# Mutational trials of a nanobody against a xylose isomerase-like TIM barrel protein

The target was a xylose isomerase-like TIM barrel protein from Actinomycetes.

Target sequence: MDRLVVALEGNPTTSILSAMRASAERLAGRRGWVIDPPRFLDQSDASGARWVGFGLQLYTALPPWGDEIDPGVDRAHLEEVKELAGEVCRLSEEHGVSFQVEFAGELVGMVERGRMDSGLEDTLIGEWERTLNHAKRRH

Starting nanobody, numbered sequentially along the chain: QVQLQESGGGLVQAGGSLRLSCAASGNTLSINVMGWYRQAPGKEREFVAGIRYALKKYADSVKGRFTISRDNAKNTVYLQMNSLKPEDTAVYYCAAFDVDDGPDYWGQGTQVTVSS

The predicted pose of the binder on its target:
């Protein structure tokens, strides 16, 4: 299992912190989550710098750390990522903030001005969706 | 069926760089995971790096030195290997994994040798 992290850029205000806490609560009640709902995180790194964000737990199908994931579970994770990304886009638009999205310490993409970049929209979500749709065997 | 063609191996001095390529052909649309593994003489095969959509993972021994990437237009996965060490010497295999209960696919392997 690995965590998708959505980290707030810049210095947090009371307004965005309150909104993010409310978003985590809303997301938790909006659907059933495979592992856990997105968790609001407010932490300091090893250097003492504060970072604020969401964490979403995902099953990983990257050998040797994961067996083949049931397609239904994998699709549920895709929908969880889309749900979180949508809420993050809303927060970004409403509060004028940006987010960095990371997985296993690697940058995946950004949300700025209420929009996902191509890394999130096309390369992560789009390719994930296309692969699952092809795997369903339509013939 | 999926076929994997590896290239880019060779002999390099410690501290040098190499770039491995793995071109996939055939029925690749249901492949969700591609990765690199390596096997040194007398050792078991070990994971090096993997990519699933935009999600990447690395073995601890190569983090910060190796970078995996994918060119979807060419159905090709790359492994950029920097700051190479003698302990990176191995046969490197490309692998691809189907989202369904399809077979795992493996390349023939390419030798990487890092001299002191």

All structures and outcomes were computational predictions, and binding was never measured.

## Trial 1: L55A

The CDR2 mutation L55A ranked worse than the starting design, which served as the first baseline. Binder Leu55 had packed against target Phe103 and Leu124, whereas the alanine variant could not be placed reliably. A methyl group was probably too short to cover this hydrophobic patch.

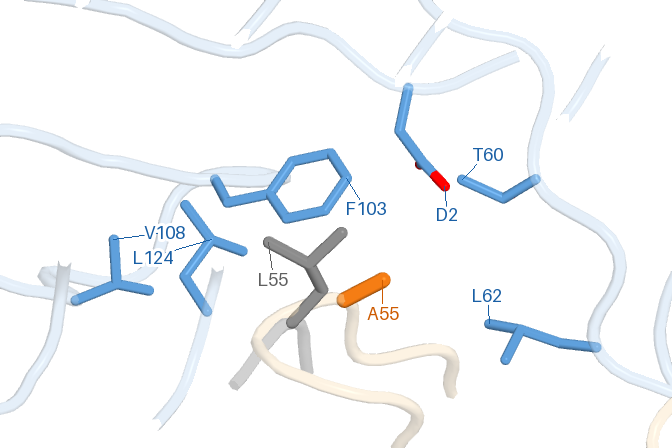
L55A is shown near target Phe103, Val108 and Leu124, with the old side chain gray, the new one orange and target residues blue. Only one of the repeated predictions is pictured each time, with dashes for its possible hydrogen bonds; a bond that most other predictions lack is treated as absent in the text.

## Trial 2: L29E

With L29E in CDR1, the design scored about level with the baseline, and leucine was kept. Both side chains lay against target His134, suggesting that this contact did not require a hydrophobic residue. Binder Asp100 gained packing and a hydrogen bond with target His139, without evident benefit.

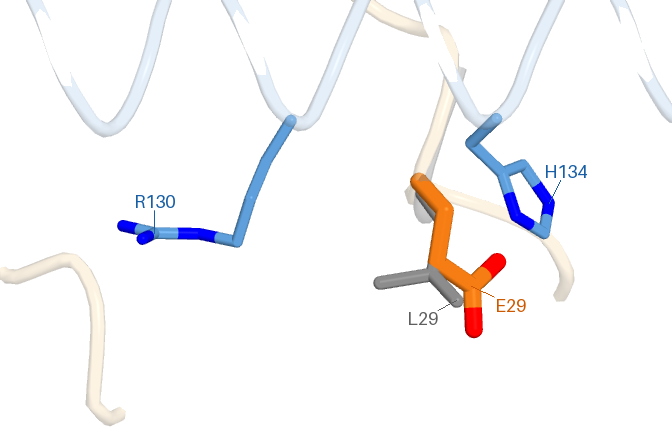
L29E is shown beside target Arg130 and His134.

## Trial 3: L55G/V99I

L55G/V99I scored below the baseline. Binder Leu55 had touched target Phe103 and Leu124, and Val99 in CDR3 had touched target Ala135, but the variant had no dependable pose. Loss of the leucine could have been enough, as in trial 1, so the effect of Ile99 remained unknown.

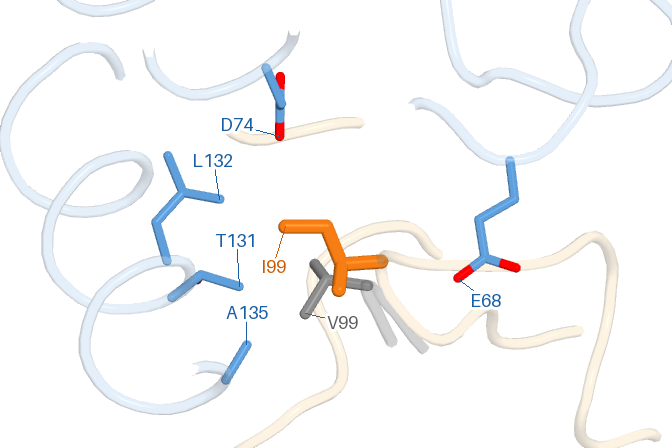
V99I is shown near target Thr131, Leu132 and Ala135, with the variant superposed on the earlier pose.

## Trial 4: Y53G

Y53G, in CDR2, was predicted to diminish binding. The tyrosine had rested on a helical surface formed by target Leu124, Glu127, Trp128 and Thr131. Glycine offered no side chain to cover it and may also have loosened the loop, consistent with the uncertain placement of this variant.

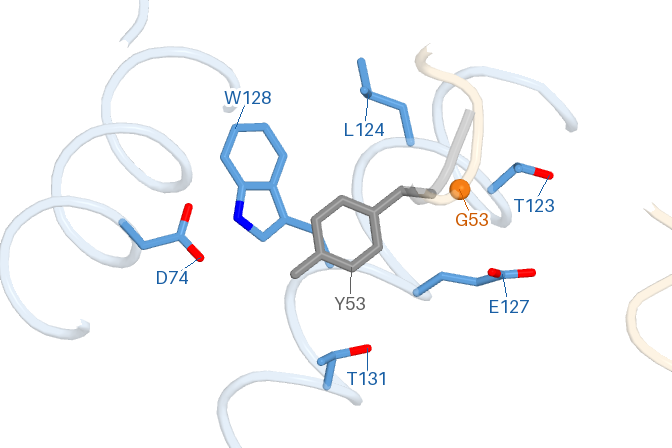
Y53G is shown against target Leu124, Glu127, Trp128 and Thr131.

## Trial 5: V33F/Y53N

The pair V33F/Y53N ranked worse than the baseline. Val33 in CDR1 had contacted target Leu62 while binder Tyr53 covered the helix, and no credible arrangement emerged after their replacement. Asparagine may have been too small and polar to replace the ring, or phenylalanine too bulky for its site.

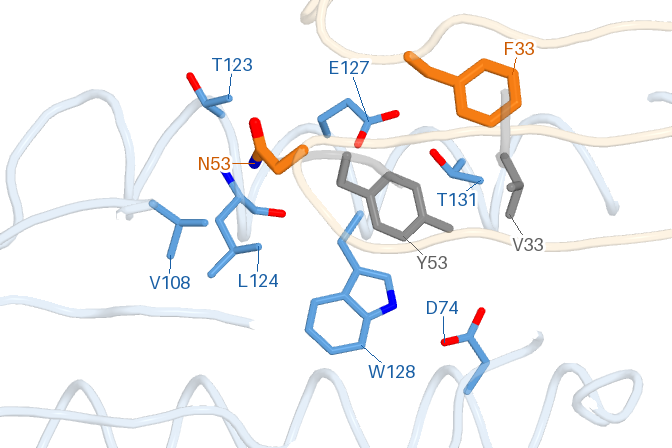
Y53N and V33F are shown with target Asp74, Leu124, Glu127 and Trp128.

## Trial 6: I51L/Y53P

Combining I51L and Y53P in CDR2 gave a design that scored below the baseline. Binder Ile51 had made no persistent target contact, and the variant's pose was unresolved. Proline removed the aromatic ring and constrained the backbone, making it the likelier cause, although neither mutation was tried alone.

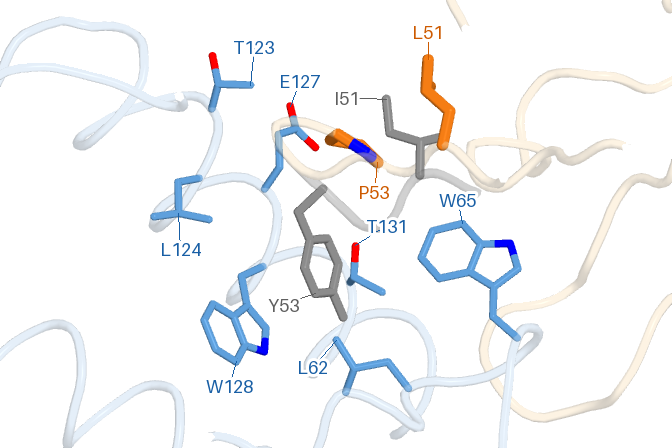
Y53P and I51L are shown with target Leu62, Trp65, Leu124 and Trp128.

## Trial 7: S30T/F97Y

S30T/F97Y ranked better and became the baseline. In CDR1, Ser30 had only grazed the target, whereas Thr30 packed against target His134, Ala135 and Arg138 and hydrogen-bonded to the arginine. In CDR3, the ring at position 97 moved from target Pro63 to Trp65.

Binder Arg52 gained a hydrogen bond to the backbone of target Thr60, while binder Val33, Tyr37 and Val99 lost earlier contacts. Threonine's extra methyl or tyrosine's hydroxyl may have improved the fit, but their contributions could not be separated.

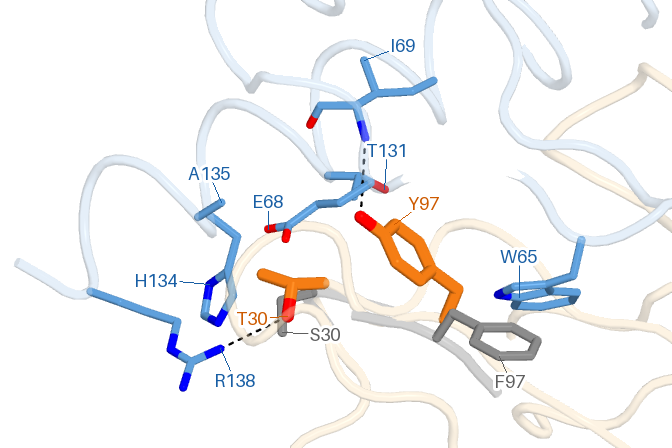
S30T and F97Y are shown with target Trp65, His134, Ala135 and Arg138.

## Trial 8: V33T

V33T was predicted to boost binding and was carried forward. In the baseline, binder Val33 lay against target Trp65, while the similarly sized but more polar threonine met Leu62. Binder Leu55, Tyr97 and Pro103 gained contacts with target Val108, Ala61 and Glu68, respectively, so the benefit may have come from a resettling of the wider interface.

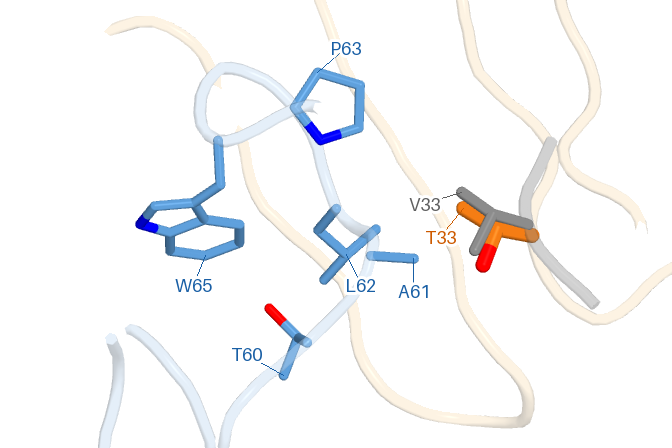
V33T is shown beside target Ala61, Leu62 and Trp65.

## Trial 9: L55R/K57R

The CDR2 pair L55R/K57R scored far below the baseline. Binder Leu55 had occupied the patch formed by target Phe103, Val108 and Leu124, while binder Lys57 had formed a salt bridge with target Asp2 and touched Trp65. The variant could not be positioned with confidence. Since K57R preserved the charge, introducing a charge at the hydrophobic patch seemed the more probable cause.

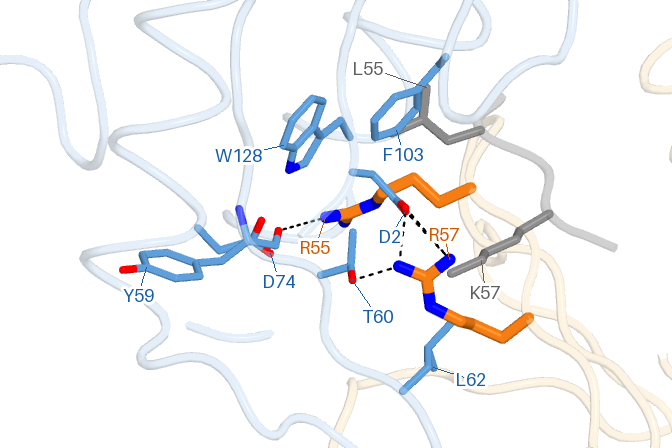
L55R and K57R are shown with target Asp2, Leu62 and Phe103.

## Trial 10: T30L

T30L ranked far worse than the baseline. Binder Thr30 had sat against target His134 and Ala135, but leucine touched Arg138 instead, perhaps because it was too large for the original site. Binder Leu55, Tyr97 and Asp100 also lost packing, which gains such as a salt bridge from binder Asp98 to target Arg138 apparently did not offset.

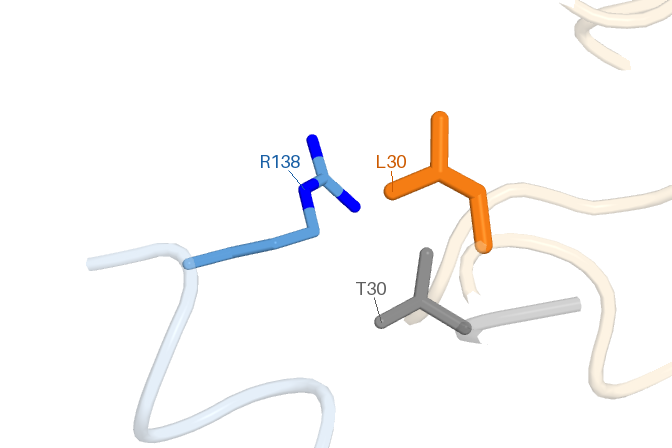
T30L is shown beside target Arg138, with the old binder superposed on the new pose.

## Trial 11: A54T/Y97H

A54T/Y97H was predicted to diminish binding sharply. In CDR2, Thr54 kept alanine's contact with target Thr123 but lost Leu124. Binder His97 still touched target Glu68, yet lacked tyrosine's packing on target Ala61 and its hydrogen bond to the Ile69 backbone. Binder Asp101 also came near the like-charged target Glu68. Crowding at position 54 and shorter reach at position 97 were both plausible explanations.

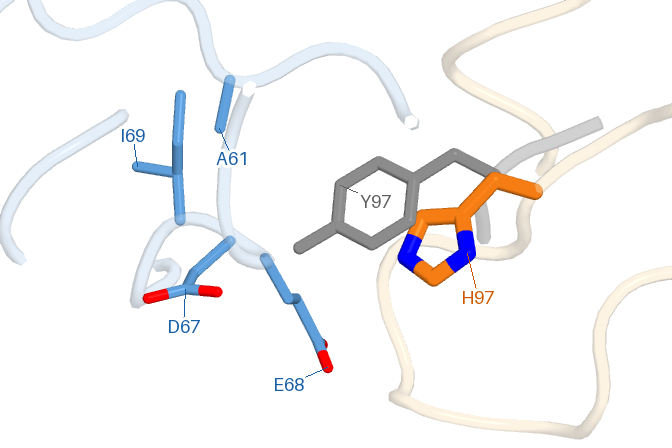
Y97H is shown with target Ala61, Glu68 and Ile69.

## Trial 12: P103K

P103K, in CDR3, left the ranking essentially unchanged and was not retained. Proline had touched target Glu68, but lysine found no lasting partner despite its complementary charge. New hydrogen bonds from binder Leu29 and Tyr53 may have balanced the contacts lost by binder Tyr53 and Tyr97.

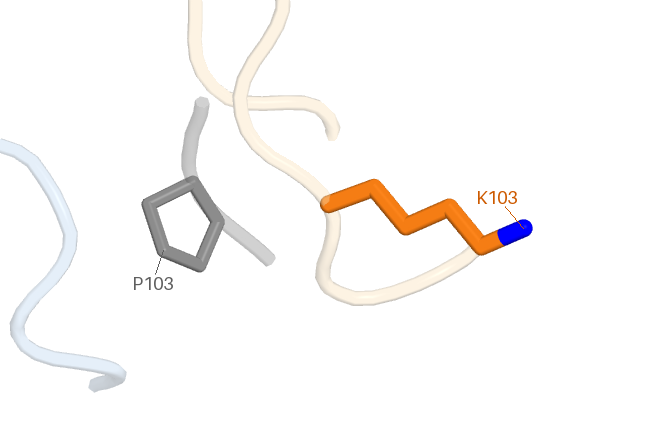
P103K is shown with the old binder superposed on the new pose and no target residue near enough to draw.

## Trial 13: R52V/K57D

With R52V/K57D in CDR2, the design ranked far worse than the baseline. Binder Val52 still touched target Leu62 but could not reproduce arginine's salt bridge to Asp74. Binder Asp57 packed against target Ala104 and put a negative charge near target Asp2, formerly lysine's partner. Lost charge complementarity was a likely cause, alongside reduced helix packing by binder Tyr53.

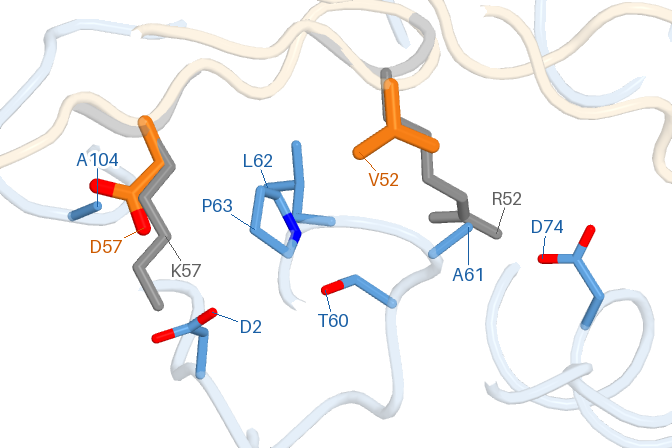
R52V and K57D are shown with target Asp2, Leu62, Asp74 and Ala104.

## Trial 14: N32A

The CDR1 mutation N32A scored above the baseline and was adopted. Asparagine had only brushed target Asp74 and Thr131, and alanine kept just a faint contact with Thr131. Binder Lys57 gained packing on target Leu62, while binder Pro103 left target Glu68. These small shifts did not clearly explain the gain.

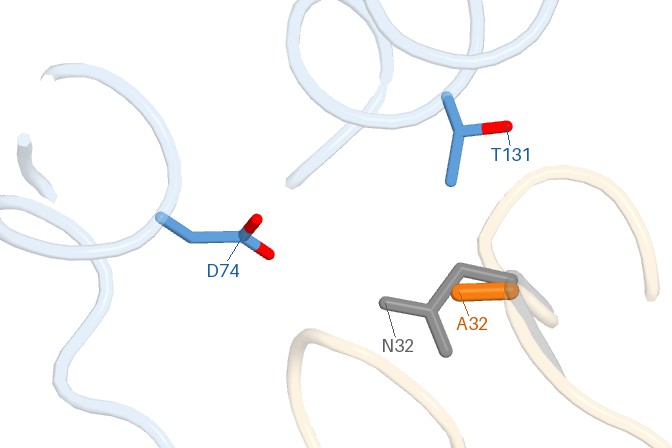
N32A is shown near target Asp74 and Thr131.

## Trial 15: T33I/K57V

T33I/K57V scored far below the baseline. Binder Thr33 had by then settled against target Trp65, whereas isoleucine only skimmed Leu62 and Pro63. Binder Val57 kept the contact with target Leu62 but gave up the Asp2 salt bridge, and CDR3 lost contacts with target Ala61, Leu132 and Arg137. Either the missing charge or the added bulk could have unsettled the interface.

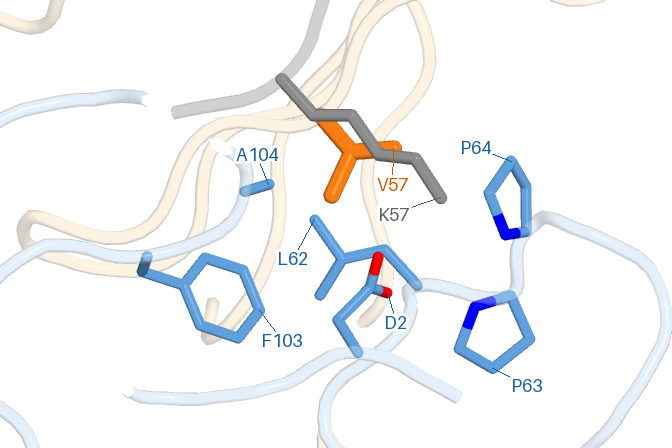
K57V is shown near target Asp2 and Leu62.

## Trial 16: A95P

A95P, at the base of CDR3, ranked worse than the baseline. Alanine had packed against target Trp65, while proline made no consistent contact and may have distorted the strand leading into the loop. Binder Tyr97, Val99 and Asp100 lost interactions, although binder Thr30 and Asp98 gained others with target Arg138.

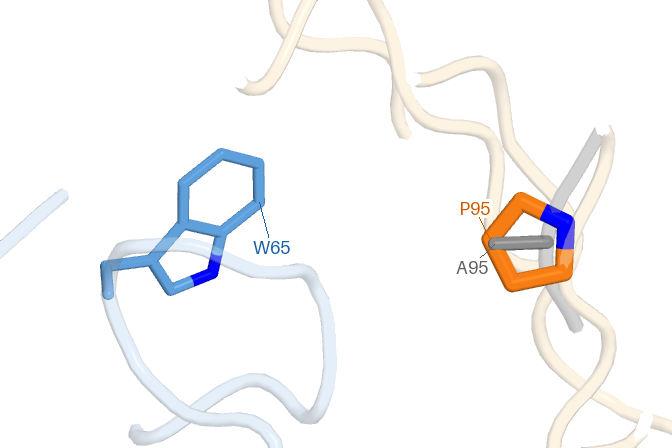
A95P is shown beside target Trp65.

## Final design and target preferences

The best design carried S30T/N32A/V33T/F97Y, ranked far better than the start and had a confidently predicted interface.

Final sequence: QVQLQESGGGLVQAGGSLRLSCAASGNTLTIATMGWYRQAPGKEREFVAGIRYALKKYADSVKGRFTISRDNAKNTVYLQMNSLKPEDTAVYYCAAYDVDDGPDYWGQGTQVTVSS

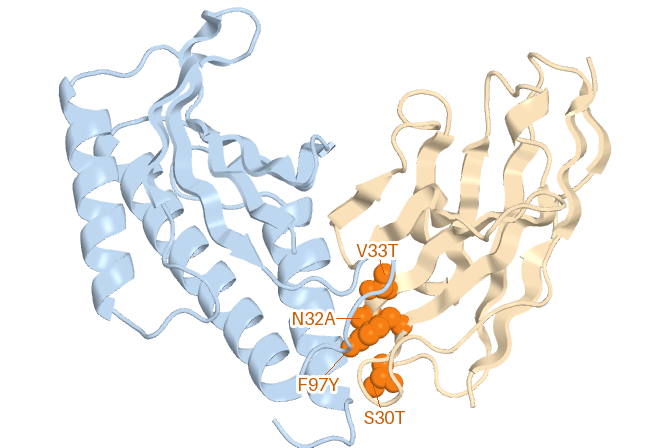
The final complex is shown with the target pale blue, the binder pale orange and the mutated side chains as orange spheres.

The predictions favored a CDR2 that combined hydrophobic packing with positive charge. Binder Tyr53 covered the target helix around Trp128, Ala54 fitted beside it, and Leu55 met target Phe103, Val108 and Leu124. Binder Arg52 and Lys57 paired with target Asp74 and Asp2, although neither was mutated alone.

CDR1 fared best with compact residues: Thr30, Ala32 and Thr33. Binder Tyr37, Phe47, Ala95 and Tyr97 engaged the target loop around Trp65, while binder Val99 and Asp100 held the segment around target Ala135 and Arg137. Binder positions 29 and 103 each tolerated a charged replacement.

The predictions argued against shrinking binder Tyr53 or Leu55, placing leucine at position 30, or introducing proline at 95. On the weaker evidence of paired mutations, they also disfavored charge at 55, added bulk at 33 or 54, a shorter ring at 97, and loss of positive charge at 52 or 57.